Designing a minibinder against a TerB family protein

The target, a TerB family tellurite resistance protein from Bacteroidota: MTHVEKPDIVFYQSLGELFYAIAASDKTVKAEEYEALLKMVLLEWKIYENIHEFYDEAAGYQMEFVFKWFDYEHMDAQDSFKNFCEYARKNSKLFTKNIIKLILKTTESIASAFASKNKSELIMLAQLQILFKELSSKNELF

The starting binder, 66 residues long: MVEQLKRFYKFLKEKGRGVTEEDFKGVDEAIELLEKGKTVTVDLSKPTLFDLQMAVFFFYIERVNR

The site is mostly helical. Target Y61, F65, V66, W69 and F70 form a hydrophobic patch, flanked by acidic E17, E64, E73 and E86. The binder covers the patch with helices 1 and 3 and meets the acids with arginines. All structures and outcomes here are model predictions, unverified by experiment.

Every edit is to the binder. Each mutant is made from and compared with the running best, initially the starting design.

What do R7H, R17I and R63L do? These arginines form salt bridges with target E73, E64 and E17, respectively.

Result: Predicted binding is much weaker, and the binder cannot be placed reliably. Lost charge pairing is the likely cause, though no single arginine can be blamed.

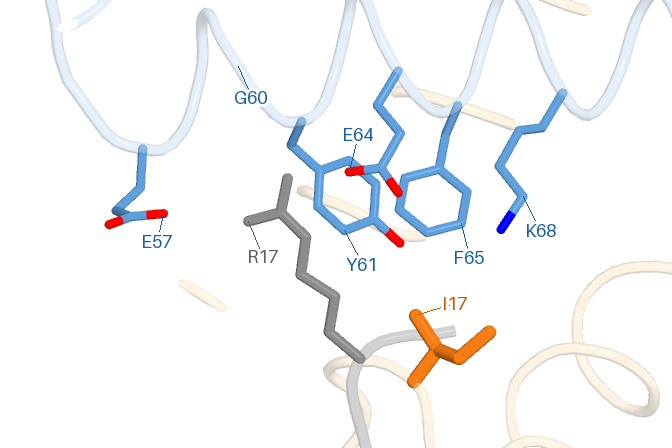
R17I overlaid on the earlier pose near target E64 and F65, with the old side chain gray, the new orange and target residues blue. Each close-up shows one of several predicted models, with close polar atoms joined by dashes; the text follows the consensus of the predictions, so the two can differ.

How do L49M, F59L and R63N fare in helix 3? L49 touches target Y61, F59 lies against target Q13, E17, V66 and F70, and R63 pairs with target E17.

Result: The mutant ranks worse. M49 and L59 keep the same partners, N63 hydrogen-bonds to target E17 and N83, and binder Y60 loses target F70. Neutral asparagine and smaller leucine may give a looser fit.

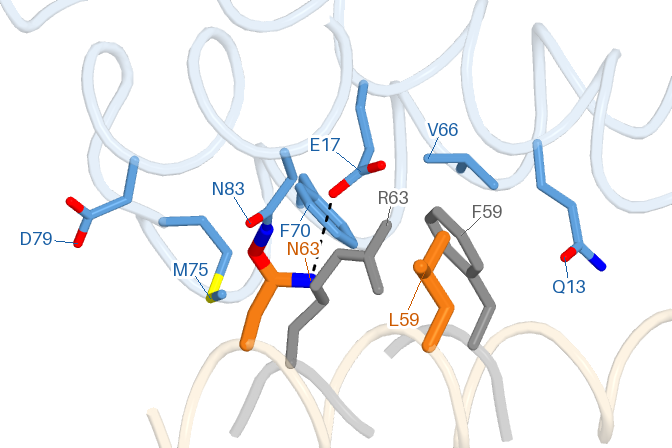
F59L and R63N with target Q13, E17, F70 and N83.

What follows from R17A, L52I and V64W? Loop residue R17 pairs with target E64. In helix 3, L52 touches target A58 and makes a backbone hydrogen bond with target Q62, while V64 grazes target M75.

Result: Predicted affinity decreases sharply. A17 has no stable partner, I52 rests on target Q62 alone, and W64 only brushes target E73. The tryptophan apparently cannot offset the lost interactions.

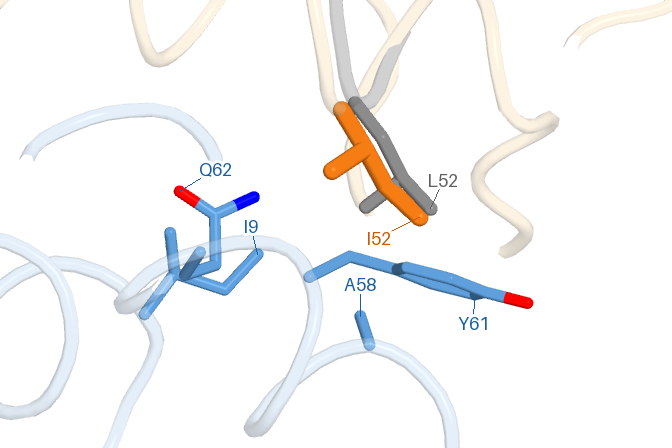
L52I with target A58, Y61 and Q62.

What happens with V56W and F59Y? In helix 3, V56 sits on target F65 and V66, and F59 reaches target V66 and F70.

Result: The mutant ranks far worse, with no dependable pose. Tryptophan may be too bulky here, or the added hydroxyl may be costly to bury.

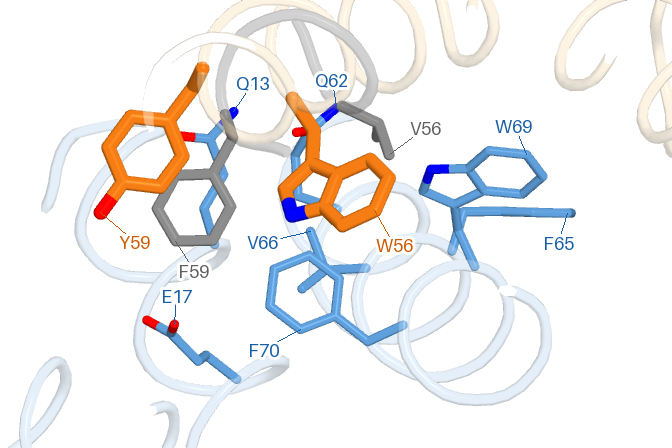
V56W and F59Y overlaid on the earlier pose near target F65, V66 and F70.

What about F8K, R63Q and V64L? F8, in helix 1, rests on target W69, R63 pairs with target E17, and V64 skims target M75.

Result: Predicted binding is greatly reduced, and the binder's placement is uncertain. Losing both an aromatic contact and a salt bridge could account for this.

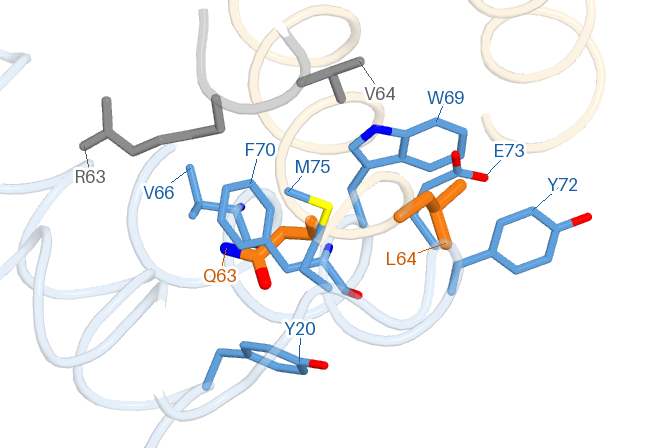
R63Q and V64L overlaid on the earlier pose near target F70, E73 and M75.

How does the design respond to F11S and F59N? F11, in helix 1, nestles among target F65, K68, W69 and Y72, while F59 covers target V66 and F70.

Result: It ranks far worse, and no convincing complex emerges. Small polar side chains probably cannot cover the hydrophobic patch as the rings do.

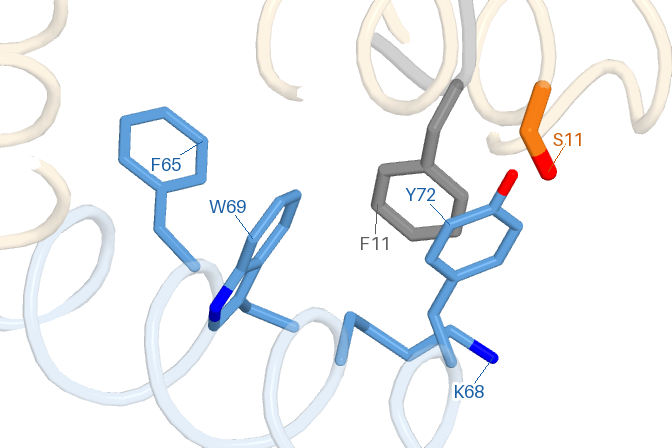
F11S with target F65, K68, W69 and Y72.

What is the effect of F8R, F11V and L52E? Both phenylalanines touch target W69, and L52 lies on target A58.

Result: Predicted affinity decreases steeply, leaving the pose in doubt. Two hydrophobic contacts become charged and another shrinks, which probably suits the nonpolar surface poorly.

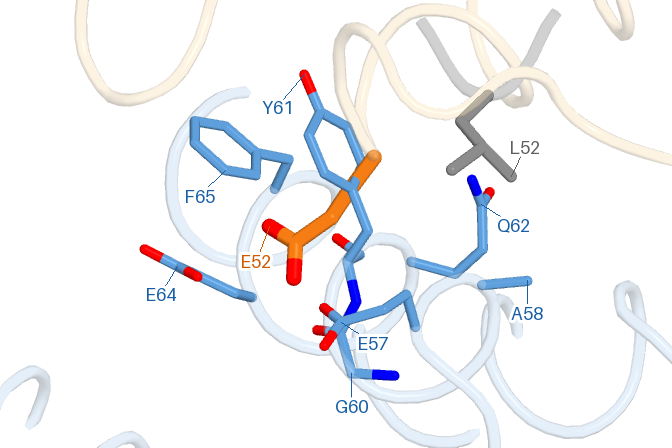
L52E overlaid on the earlier pose near target A58, Y61 and Q62.

What do T41P and L49R change? T41 lies in a loop without a lasting target contact, and L49 leans on target Y61.

Result: Predicted binding is improved, and this mutant becomes the running best. Neither new residue holds a target contact, though binder R17 now touches target L38. The contacts leave the gain largely unexplained; proline may stiffen the loop, or arginine may suit the acidic surroundings.

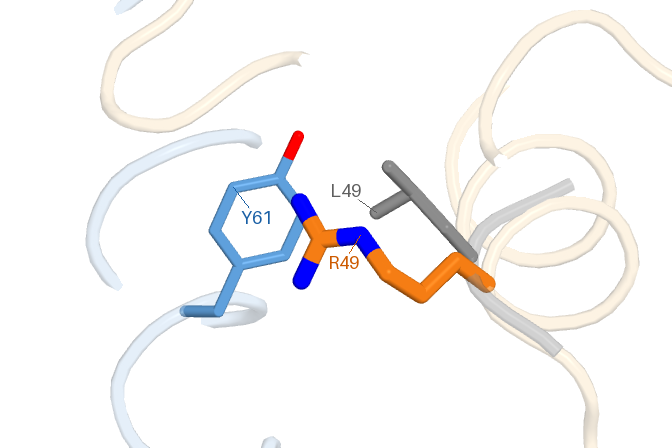
L49R with target Y61.

How do R17F, A55Y and V64F fare? R17 meets target L38 and E64, A55 in helix 3 makes a backbone hydrogen bond with target Q13, and V64 touches target M75.

Result: The mutant ranks far worse and has no reliable placement. The rings may crowd the interface, and phenylalanine cannot replace the salt bridge to target E64.

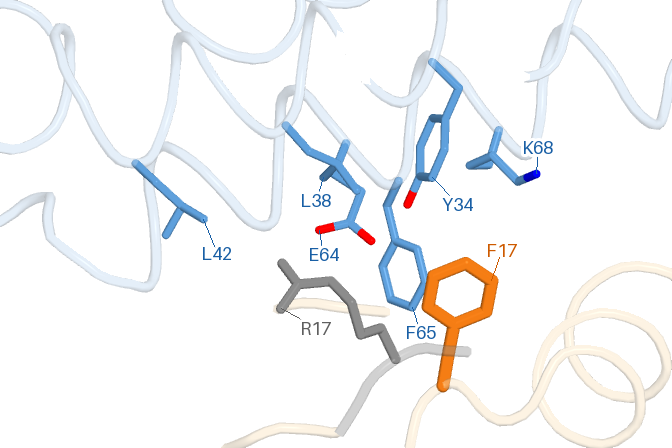
R17F with target L38, E64 and F65.

What comes of R7Q, R49A and L52H? R7, in helix 1, pairs with target E73, R49 has no regular partner, and L52 meets target A58 and Q62.

Result: Predicted binding is weaker. H52 keeps those contacts and adds target Y61, A49 stays free, and Q7 merely grazes target W69. Binder Q53 also loses its hold on target Y61. That loss and the missing salt bridge may outweigh the new packing.

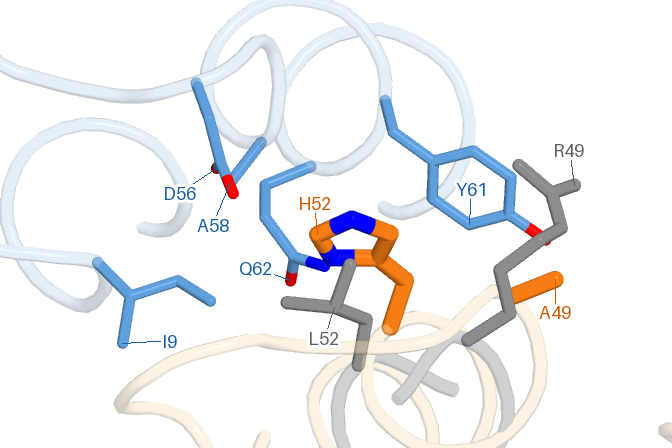
L52H and R49A with target A58, Y61 and Q62.

What do R7L and Y60L do? R7 pairs with target E73. Y60, in helix 3, hydrogen-bonds to the same glutamate and lies against target W69, F70 and M75.

Result: Predicted binding is strongly reduced, and the complex is poorly defined. Leucines offer target E73 neither a charge nor a hydrogen bond, a plausible cause.

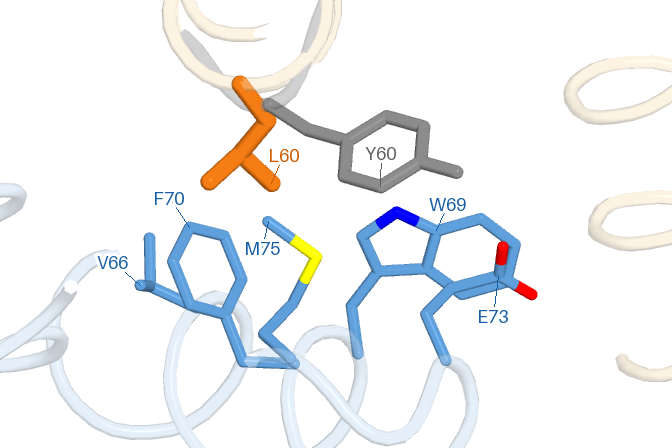
Y60L overlaid on the earlier pose near target W69, F70 and E73.

What happens with L52I, Q53F and Y60F in helix 3? L52 meets target A58 and Q62, Q53 hydrogen-bonds to target Y61 and touches target F65, and Y60 hydrogen-bonds to target E73.

Result: The mutant ranks worse. I52 keeps target A58, F53 keeps target F65, and F60 retains the tyrosine's packing. Each position loses its hydrogen bond, however, suggesting that polar contacts matter alongside shape.

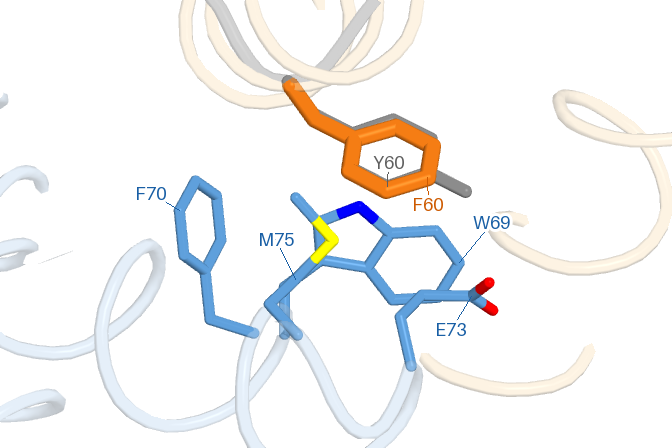
Y60F with target W69, F70, E73 and M75.

What about R7M, L44I and R63A? The arginines pair with target E73 and E17, and loop residue L44 touches target I9.

Result: Predicted affinity decreases greatly, with no trustworthy pose. Removing two salt bridges seems a likelier cause than the conservative loop edit.

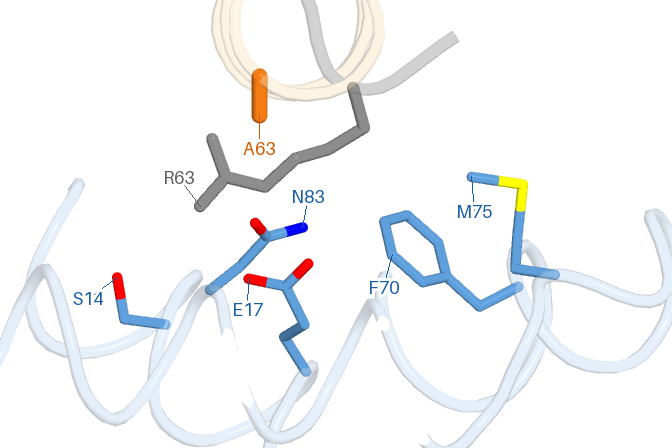
R63A overlaid on the earlier pose near target E17, F70 and N83.

How does the design respond to T39S, P41T and A55S? Loop residues T39 and P41 hold no target contact, while the A55 backbone hydrogen-bonds to target Q13.

Result: It ranks worse. S55 also bonds to target Q13, the new loop residues remain free, and binder R17 loses target L38. The contacts give no clear explanation, though the outcome fits a useful role for the proline.

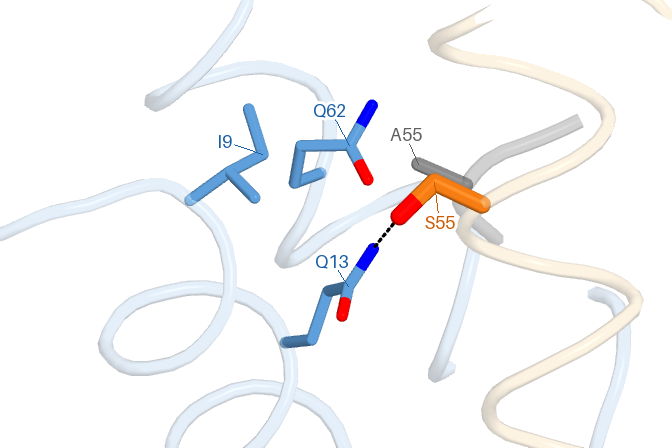
A55S with target I9, Q13 and Q62.

What follows from Y60M, R63Y and R66T? Y60 hydrogen-bonds to target E73, R63 pairs with target E17, and terminal R66 engages target N83 and E86.

Result: Predicted binding is much weaker. M60 keeps the packing without the hydrogen bond, Y63 turns to target M75, D79 and N83, and T66 has no lasting partner. These new contacts apparently cannot replace the bonds to the glutamates.

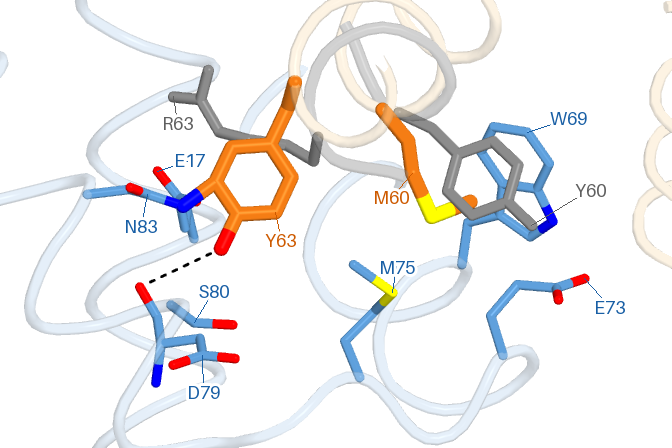
R63Y and Y60M with target E17, E73, M75, D79 and N83.

What is the effect of R49L, V56Q and Y60R? R49 has no stable partner, V56 sits on target F65 and V66, and Y60 covers target W69 and F70.

Result: The mutant ranks far worse, and its position on the target is uncertain. Burying glutamine and arginine against the hydrophobic patch is probably costly.

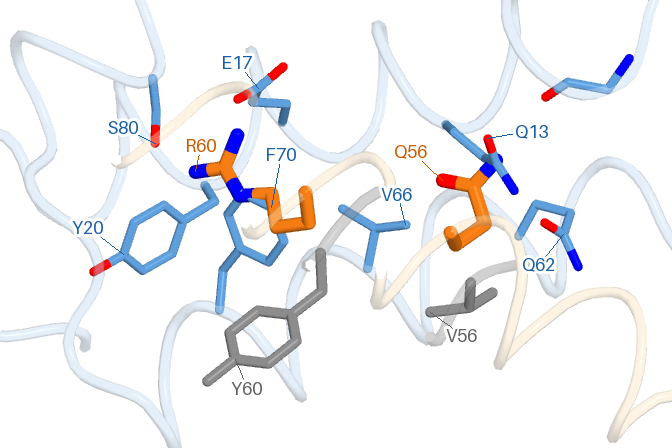
Y60R and V56Q overlaid on the earlier pose near target Q62, V66 and F70.

What do K13E, V56I and E62D change? K13 in helix 1 and E62 in helix 3 hold no target contact, while V56 rests on target F65 and V66.

Result: Predicted binding is stronger, and this mutant becomes the running best. I56 keeps both partners and adds target Y61 and Q62, while binder E13 and D62 stay free. The extra carbon may fill a small gap, though the three edits cannot be separated.

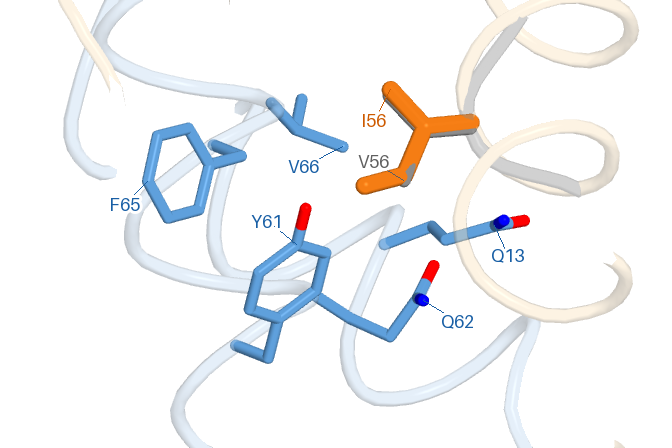
V56I with target Y61, Q62, F65 and V66.

The overall best carries K13E, T41P, L49R, V56I and E62D. It ranks far better than the start, and its interface is confidently predicted.

Its sequence: MVEQLKRFYKFLEEKGRGVTEEDFKGVDEAIELLEKGKTVPVDLSKPTRFDLQMAIFFFYIDRVNR

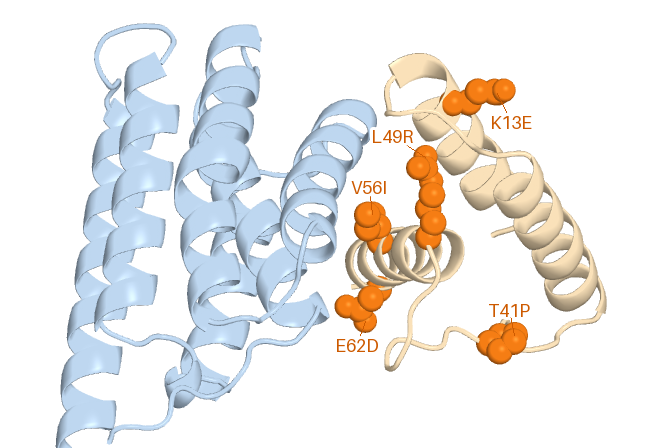
The final complex, with the target pale blue, the binder pale orange and side chains that differ from the start as orange spheres.

Against this target, the predictions favor a hydrophobic center with a positively charged rim, although every lesson comes from combined edits. In the center, they favor binder F8 and F11 on target W69, F59 on target V66 and F70, L52 on target A58, and a medium aliphatic side chain such as isoleucine at binder position 56. Binder Y60 supplies both a ring for the patch and a hydroxyl for target E73. At the rim, they favor binder R7, R17, R63 and R66 opposite target E73, E64, E17 and E86, respectively.

The predictions disfavor combinations that remove these arginines, put small polar or charged side chains on the patch, or add bulky rings at binder positions 55 and 56. The predicted gains come with the aromatic core and salt bridges intact, from modest enlargement at the center and edits outside it.